Researcher: The target is the protein component of bacterial ribonuclease P, from the Terrabacteria group. The site spans helical segments, strands and adjoining loops.

Target sequence: MKKENRLKKNLEIASIVNKRKRVVNNNYIIYYQKSETGKLRIAVSVSKKYGHAFERNKAKRRVRNIMREYVGTIKNYDLVIVVKNVAKEKEYNELKKEIQFLIKIILNKEDGGKNEKQKNS

Starting nanobody: QVQLVESGGGLVQPGGSLRLSCAASGFTFSDNAMNWYRQVPGQGLEWVTSIETDGSTYYADSVKGRFTVSRDNPKSTVSLQMNSLKPEDTGVYYCMALILDSEEPQHWGQGTQVTVSS

A model of the two together, with the target as the first chain:
Amino acid sequence: MKKENRLKKNLEIASIVNKRKRVVNNNYIIYYQKSETGKLRIAVSVSKKYGHAFERNKAKRRVRNIMREYVGTIKNYDLVIVVKNVAKEKEYNELKKEIQFLIKIILNKEDGGKNEKQKNS
Amino acid sequence: QVQLVESGGGLVQPGGSLRLSCAASGFTFSDNAMNWYRQVPGQGLEWVTSIETDGSTYYADSVKGRFTVSRDNPKSTVSLQMNSLKPEDTGVYYCMALILDSEEPQHWGQGTQVTVSS
């Protein structure tokens, strides 16, 4: 994932988390906010209780790899993705489907499912 | 365990000054930005000021020029110097740290009361 797609400034991340707009499932919490950067930007949080440093870094890389497919197709979003400890024992494809599902929910909430006038159900 | 403990609140007359302090422990203080928020009576929680790891500071418009945030990394403390206080500055002031190595990334102190009244 390119540097331009990484949300790095702690104050920007704090602003997103503090507004408390989020979606949740068994393995992830995703805080989200619309932005005007023209890009998808993400930060990943993994608890020290998740495991050793190499395990936490692996968890971050898996999330970034899953999110790579969205970099060219989702714009103007800042996401903070929190990895729950239970995700450690899950297979990559299961985790991918769970993140994809949460992203779909976020897009529906912010785009309103393209209001009734568009009839895109 | 992450702990944030605010101190220095009190009762002060309009135009007066207070200095708040936040003692931090349980995380690498120098790697994290520190934030001050306040709960004003009859209003929600509002952002007041922040200080980044490199010392850069940011202020809400309502406090610019009157408040100064600073940090002391060796002591793991962040301070808020509040000058020219107004009645509308009355509220509970909270220190907050966002730490991306937790399932609950926001960490809040207990707050310290600031009352500005004649």

Modeller: All structures and outcomes here come from computation, with no experimental measurement. Numbering runs sequentially along each chain, without an antibody scheme. Each variant is built on and compared with the parent sequence, meaning the best design so far.

Researcher: What do L98I, I99N and Q106V do in the binder's CDR3 loop?

Modeller: The starting design has no reliable placement on the target, so the old residues' contacts are unknown. This variant is a poorer predicted binder. It also lacks a dependable pose, leaving no contacts to explain the drop.

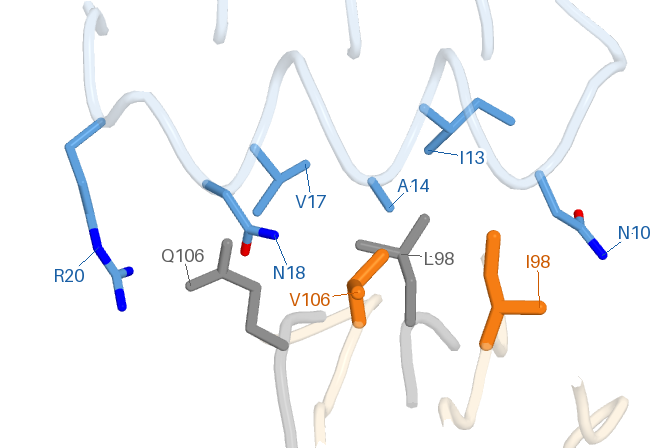
L98I and Q106V near target Ala14, Val17 and Asn18, with old side chains gray, new ones orange and target residues blue. Only one of the repeated predictions is pictured each time, with dashes for its possible hydrogen bonds; a bond that most other predictions lack is treated as absent in the text.

Researcher: How about L98F, L100F and E103I?

Modeller: That gives a poorer predicted binder than the start. CDR3 gains aromatic rings and loses a charge, but the more hydrophobic loop finds no convincing seat.

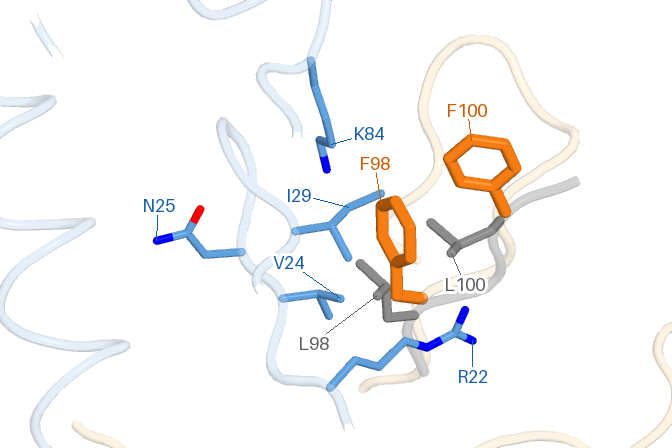
L100F and L98F near target Arg22, Val24 and Ile29, with the old binder laid onto the new pose.

Researcher: And S50E in CDR2, with L100D and S102T?

Modeller: The result is a poorer predicted binder. Acidic side chains can pair with lysine and arginine, which abound in this target, yet the placement stays uncertain.

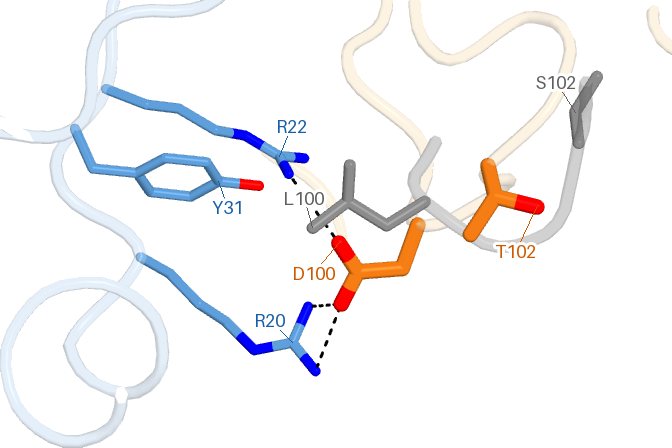
L100D and S102T near target Arg20, Arg22 and Tyr31, with the old binder overlaid on the new pose.

Researcher: What about N35D in CDR1, with L98I and L100V?

Modeller: It too is a poorer predicted binder. An amide becomes an acid and both leucines become beta-branched, but without a trustworthy pose the cause is unclear.

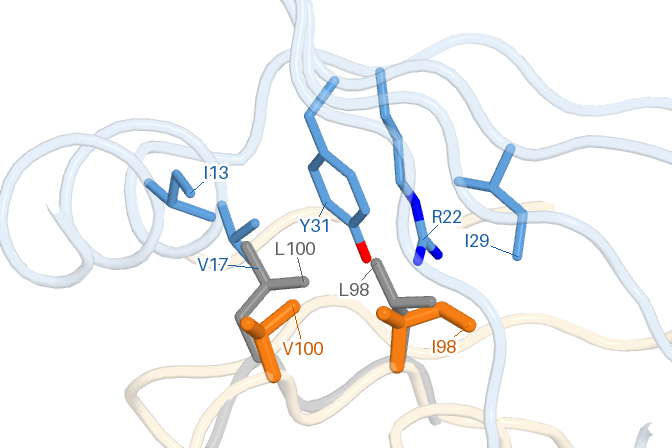
L98I and L100V near target Ile13, Val17 and Tyr31, with the old binder superposed on the new pose.

Researcher: How do N32Y, L100H and P105V fare?

Modeller: They make a poorer predicted binder. CDR1 and CDR3 each gain an aromatic ring and proline's backbone restraint goes, while the binding mode remains unresolved.

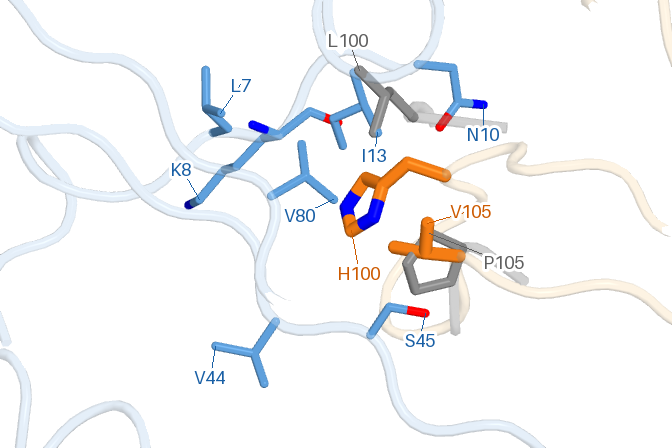
L100H and P105V near target Asn10, Ile13 and Ser45, with the old binder laid onto the new pose.

Researcher: And a swap in each CDR: A33F, S50G and D101R?

Modeller: Again, a poorer predicted binder with no settled position. The added bulk, lost hydroxyl and reversed charge cannot be judged separately. The start remains the parent sequence.

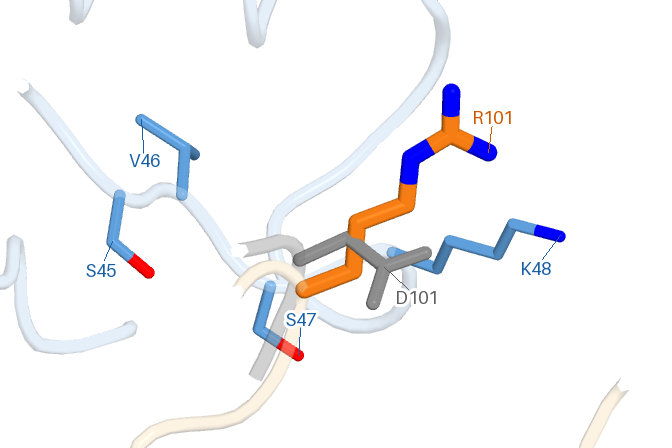
D101R beside target Ser45, Val46, Ser47 and Lys48.

Researcher: What does L98V do alone?

Modeller: The binder's Leu98 has no assignable contacts. Valine makes a better predicted binder, which becomes the parent sequence. A credible pose appears, with Val98 resting against Ala14 on a target helix. A shorter side chain probably lets CDR3 approach closely. The isoleucine and phenylalanine variants fit that reading, though they carry other swaps too.

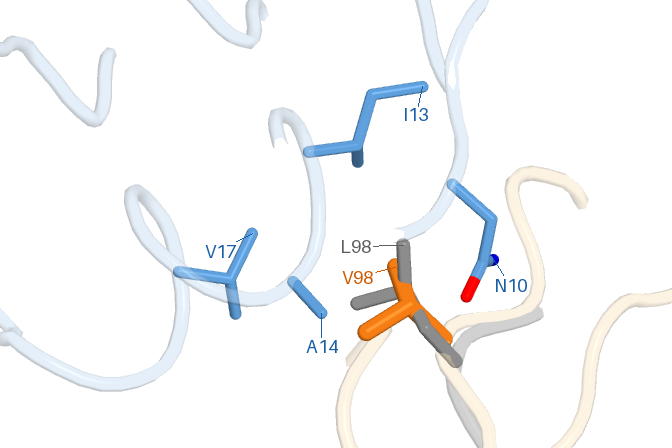
L98V beside target Asn10, Ile13, Ala14 and Val17.

Researcher: What happens with E52G, Y58K and P105K?

Modeller: In CDR2, Glu52 hydrogen-bonds to the backbone of target Asn10, and Tyr58 lies against target Leu11. In CDR3, Pro105 meets target Val17, Tyr31 and Val82. The variant is a far poorer predicted binder and loses its defined pose. Removing those side chains while bringing lysines toward a basic target is a plausible cause.

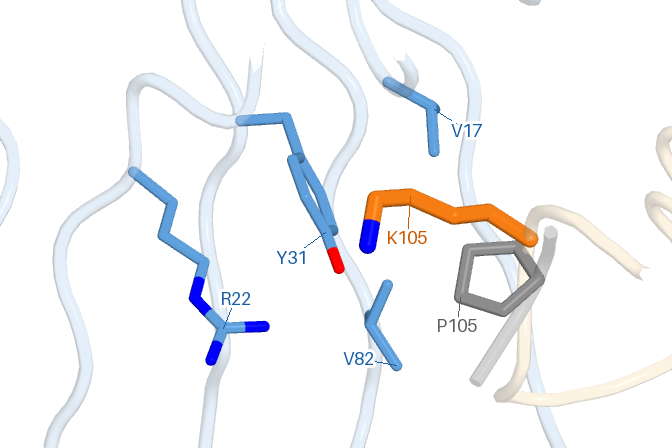
P105K near target Val17, Tyr31 and Val82, with the variant laid onto the parent sequence's pose.

Researcher: And Q106I by itself?

Modeller: The binder's Gln106 touches target Val17 and hydrogen-bonds to its backbone and to target Asn18. With isoleucine, the design is a poorer predicted binder, and its placement turns doubtful. A hydrocarbon side chain cannot make those bonds, which likely explains the loss.

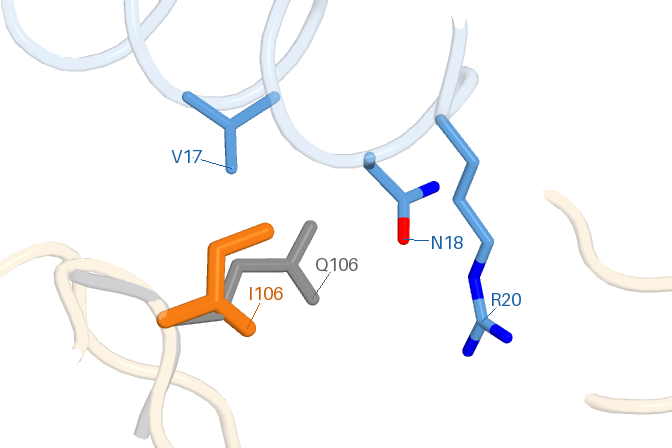
Q106I beside target Val17, Asn18 and Arg20.

Researcher: What about A33G, E103H and Q106N?

Modeller: In CDR1, Ala33 sits against target Asn10. In CDR3, Glu103 contacts target Lys84 and hydrogen-bonds to neighbouring Asn85, while Gln106 holds target Val17 and Asn18. This is a better predicted binder, and all three swaps carry forward.

His103 now lies against target Ser47, Gly33 only grazes target Asn10, and Asn106 keeps the Val17 packing and Asn18 hydrogen bond. The binder's Glu52 and Tyr58 also reach target Lys9, though its Tyr37 loses packing with target Asn18. The loops may be settling into a closer fit, but no single swap can take the credit.

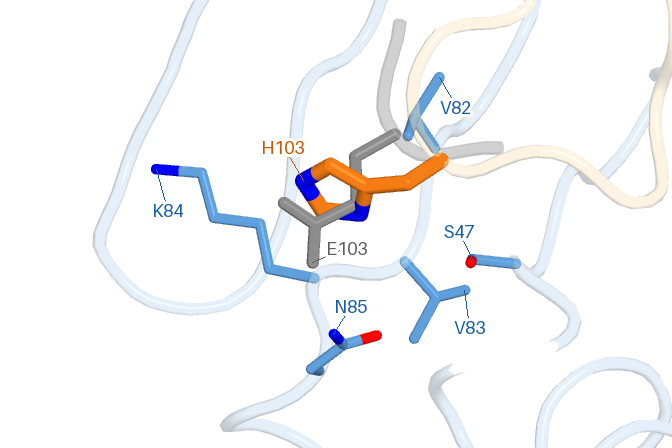
E103H among target Ser47, Val82, Lys84 and Asn85.

Researcher: How do G33S, S50F and E52Y turn out?

Modeller: The binder's Gly33 skims target Asn10, and its Ser50 touches target Leu11. Its Glu52 rests on target Lys9 and Asn10, hydrogen-bonding to the backbone at Asn10 and Leu11. The swaps yield a far poorer predicted binder, with no reliable pose. Larger side chains probably crowd the start of the helix, where backbone NH groups suit a carboxylate.

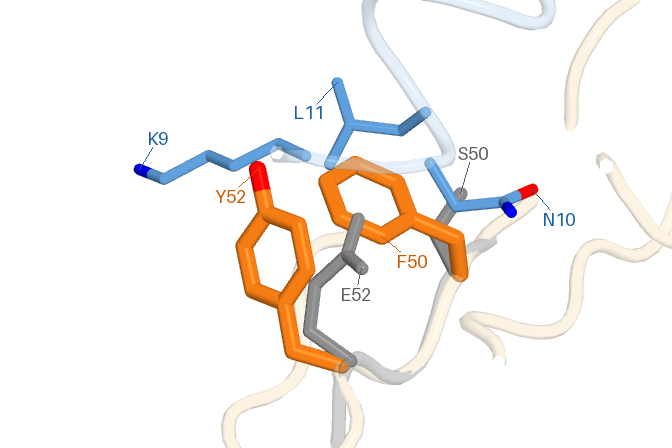
E52Y and S50F near target Lys9, Asn10 and Leu11, with the variant overlaid on the parent sequence's pose.

Researcher: And S50N, A97G and I99S?

Modeller: The binder's Ser50 meets target Leu11, while its Ala97 and Ile99 only brush target Asn10 and Ser45, respectively. This variant is a poorer predicted binder. Asn50 and Ser99 keep similar contacts, Gly97 has no steady partner, and hydrogen bonds even appear elsewhere. The contacts don't explain the decline; a floppier CDR3 is one possibility.

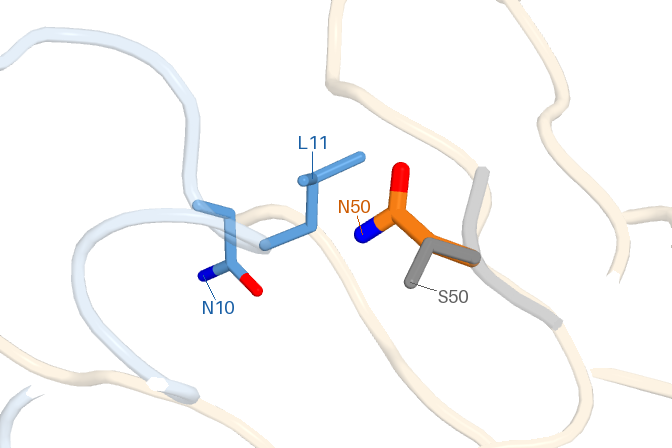
S50N beside target Asn10 and Leu11.

Researcher: What does G33L do?

Modeller: The binder's Gly33 makes only glancing contact with target Asn10. Leucine there gives a far poorer predicted binder that cannot be placed with confidence. Space is probably tight, consistent with the serine and phenylalanine variants, although alanine can fit.

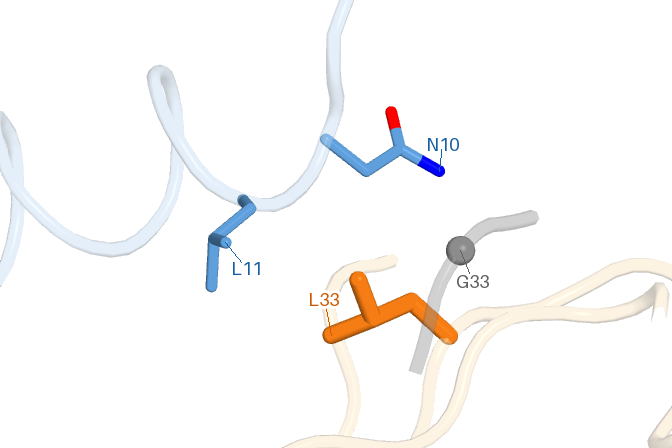
G33L beside target Asn10 and Leu11.

Researcher: And nearby in CDR1, N35I?

Modeller: The binder's Asn35 hydrogen-bonds to target Asn10. The variant is about as good a predicted binder as the parent sequence, which is kept. Ile35 nestles against target Asn10 and Leu11, and the binder's Glu104 gains a salt bridge to target Arg20, but CDR2 gives up some contacts with target Lys9 and Leu11. Gains and losses seem to cancel.

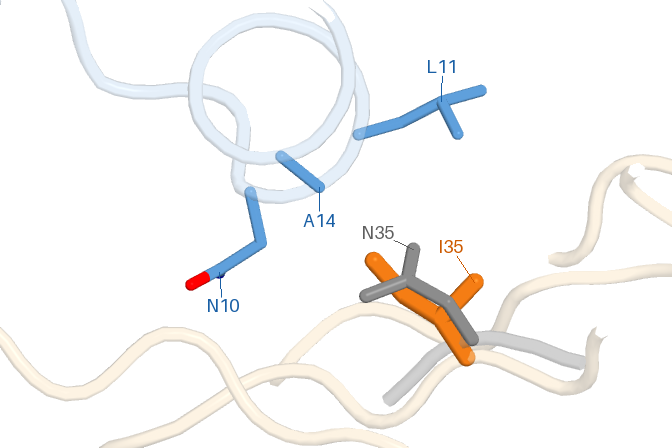
N35I beside target Asn10, Leu11 and Ala14.

Researcher: What comes of Y58F, D101N and P105V?

Modeller: The binder's Tyr58 hydrogen-bonds to target Lys9 and leans on Leu11. Its Asp101 pairs backbone to backbone with target Lys48, and its Pro105 now scarcely reaches target Val82. Together the swaps make a better predicted binder, the new parent sequence.

Phe58 loses the hydrogen bond but stays on target Leu11. Asn101 keeps the backbone bond and adds packing against target Lys48, Val105 meets target Val17, and the binder's Asn106 bonds to the backbone of target Ala14. The added contacts may outweigh the lost hydroxyl, though the swaps' shares are unknown.

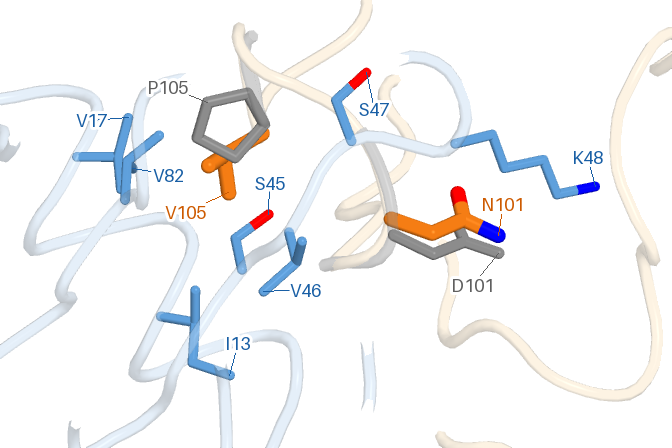
D101N and P105V near target Val17, Lys48 and Val82.

Researcher: How about I51L, V98F and N101D?

Modeller: The binder's Ile51 grazes target Asn10, its Val98 fits against target Asn10, Ile13 and Ala14, and its Asn101 holds target Lys48. This is a far poorer predicted binder, and the pose becomes unreliable. Phenylalanine crowding the helix is the likeliest cause, given the earlier preference for valine over leucine, but it is not isolated here.

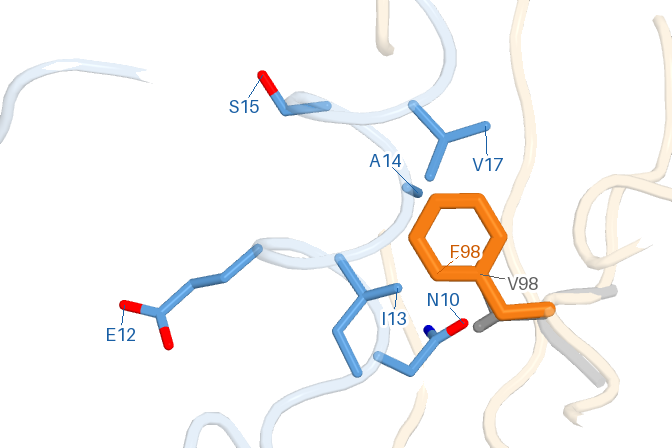
V98F near target Asn10, Ile13 and Ala14, with the variant laid onto the parent sequence's pose.

Researcher: And N101D with E104P and V105P?

Modeller: The binder's Asn101 engages target Lys48, its Glu104 lightly touches target Val17, and its Val105 rests on that same valine. The variant is a better predicted binder and is carried forward.

Asp101 keeps the contacts with target Lys48 and adds a salt bridge. Pro104 has no steady partner, while Pro105 sits on target Val82. The binder's Val98 trades packing for a backbone hydrogen bond to target Asn10, and its His103 gains a bond to the backbone of target Ser45, though its Ser102 and Asn106 lose hydrogen bonds. Since positions 101 and 105 return to their starting residues, the novelty is the adjacent prolines, which may stiffen the loop in a shape that favors the charge pair.

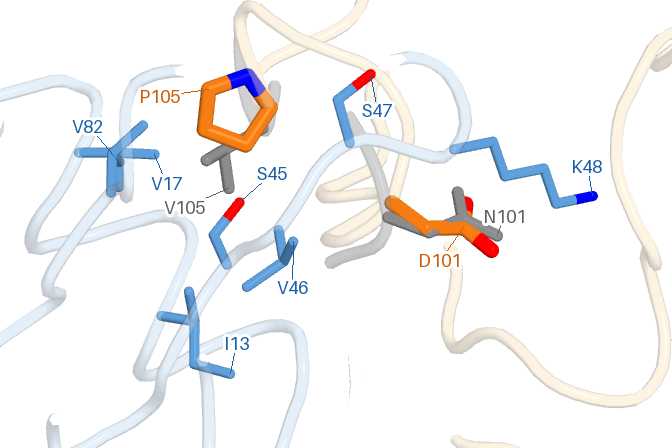
N101D and V105P near target Val17, Lys48 and Val82.

Researcher: Which design is best overall?

Modeller: That one, a far better predicted binder than the start, with a confidently modelled interface. It carries A33G, Y58F, L98V, E103H, E104P and Q106N.

Final sequence: QVQLVESGGGLVQPGGSLRLSCAASGFTFSDNGMNWYRQVPGQGLEWVTSIETDGSTFYADSVKGRFTVSRDNPKSTVSLQMNSLKPEDTGVYYCMAVILDSHPPNHWGQGTQVTVSS

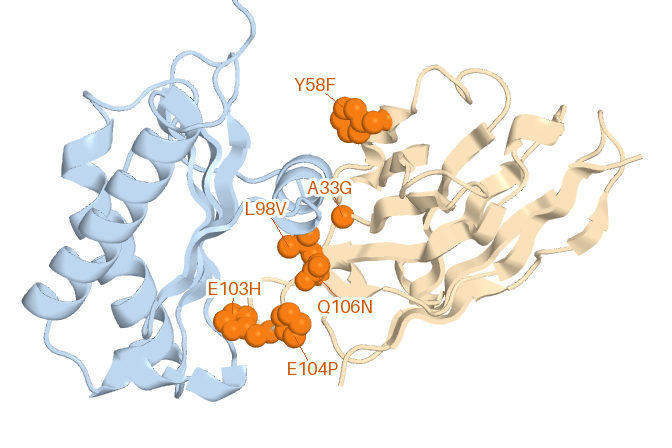
The final complex, with the target pale blue, the binder pale orange and side chains that differ from the start as orange spheres.

Researcher: So what does this target want from a binder?

Modeller: The predictions favor a close fit along the target helix from Asn10 to Asn18. That means glycine at binder position 33, compact valine at 98 against target Ile13 and Ala14, and an amide at 106 beside target Val17. At the helix's start, they favor the binder's Glu52 bonding to the backbone, with its small Ser50 and aromatic Phe58 against target Leu11. Binder position 35 accepts asparagine or isoleucine.

They also favor a CDR3 that follows target Ser45 to Lys48, using backbone hydrogen bonds from Leu100 and Asp101, the polar ring of His103, and a negative charge facing the lysine. Prolines at binder positions 104 and 105 may brace that loop. They argue against bulk at binder positions 33 and 98, a hydrophobic replacement at 106 and, less certainly because the swaps come in groups, aromatics at 50 and 52 or lysines at 58 and 105.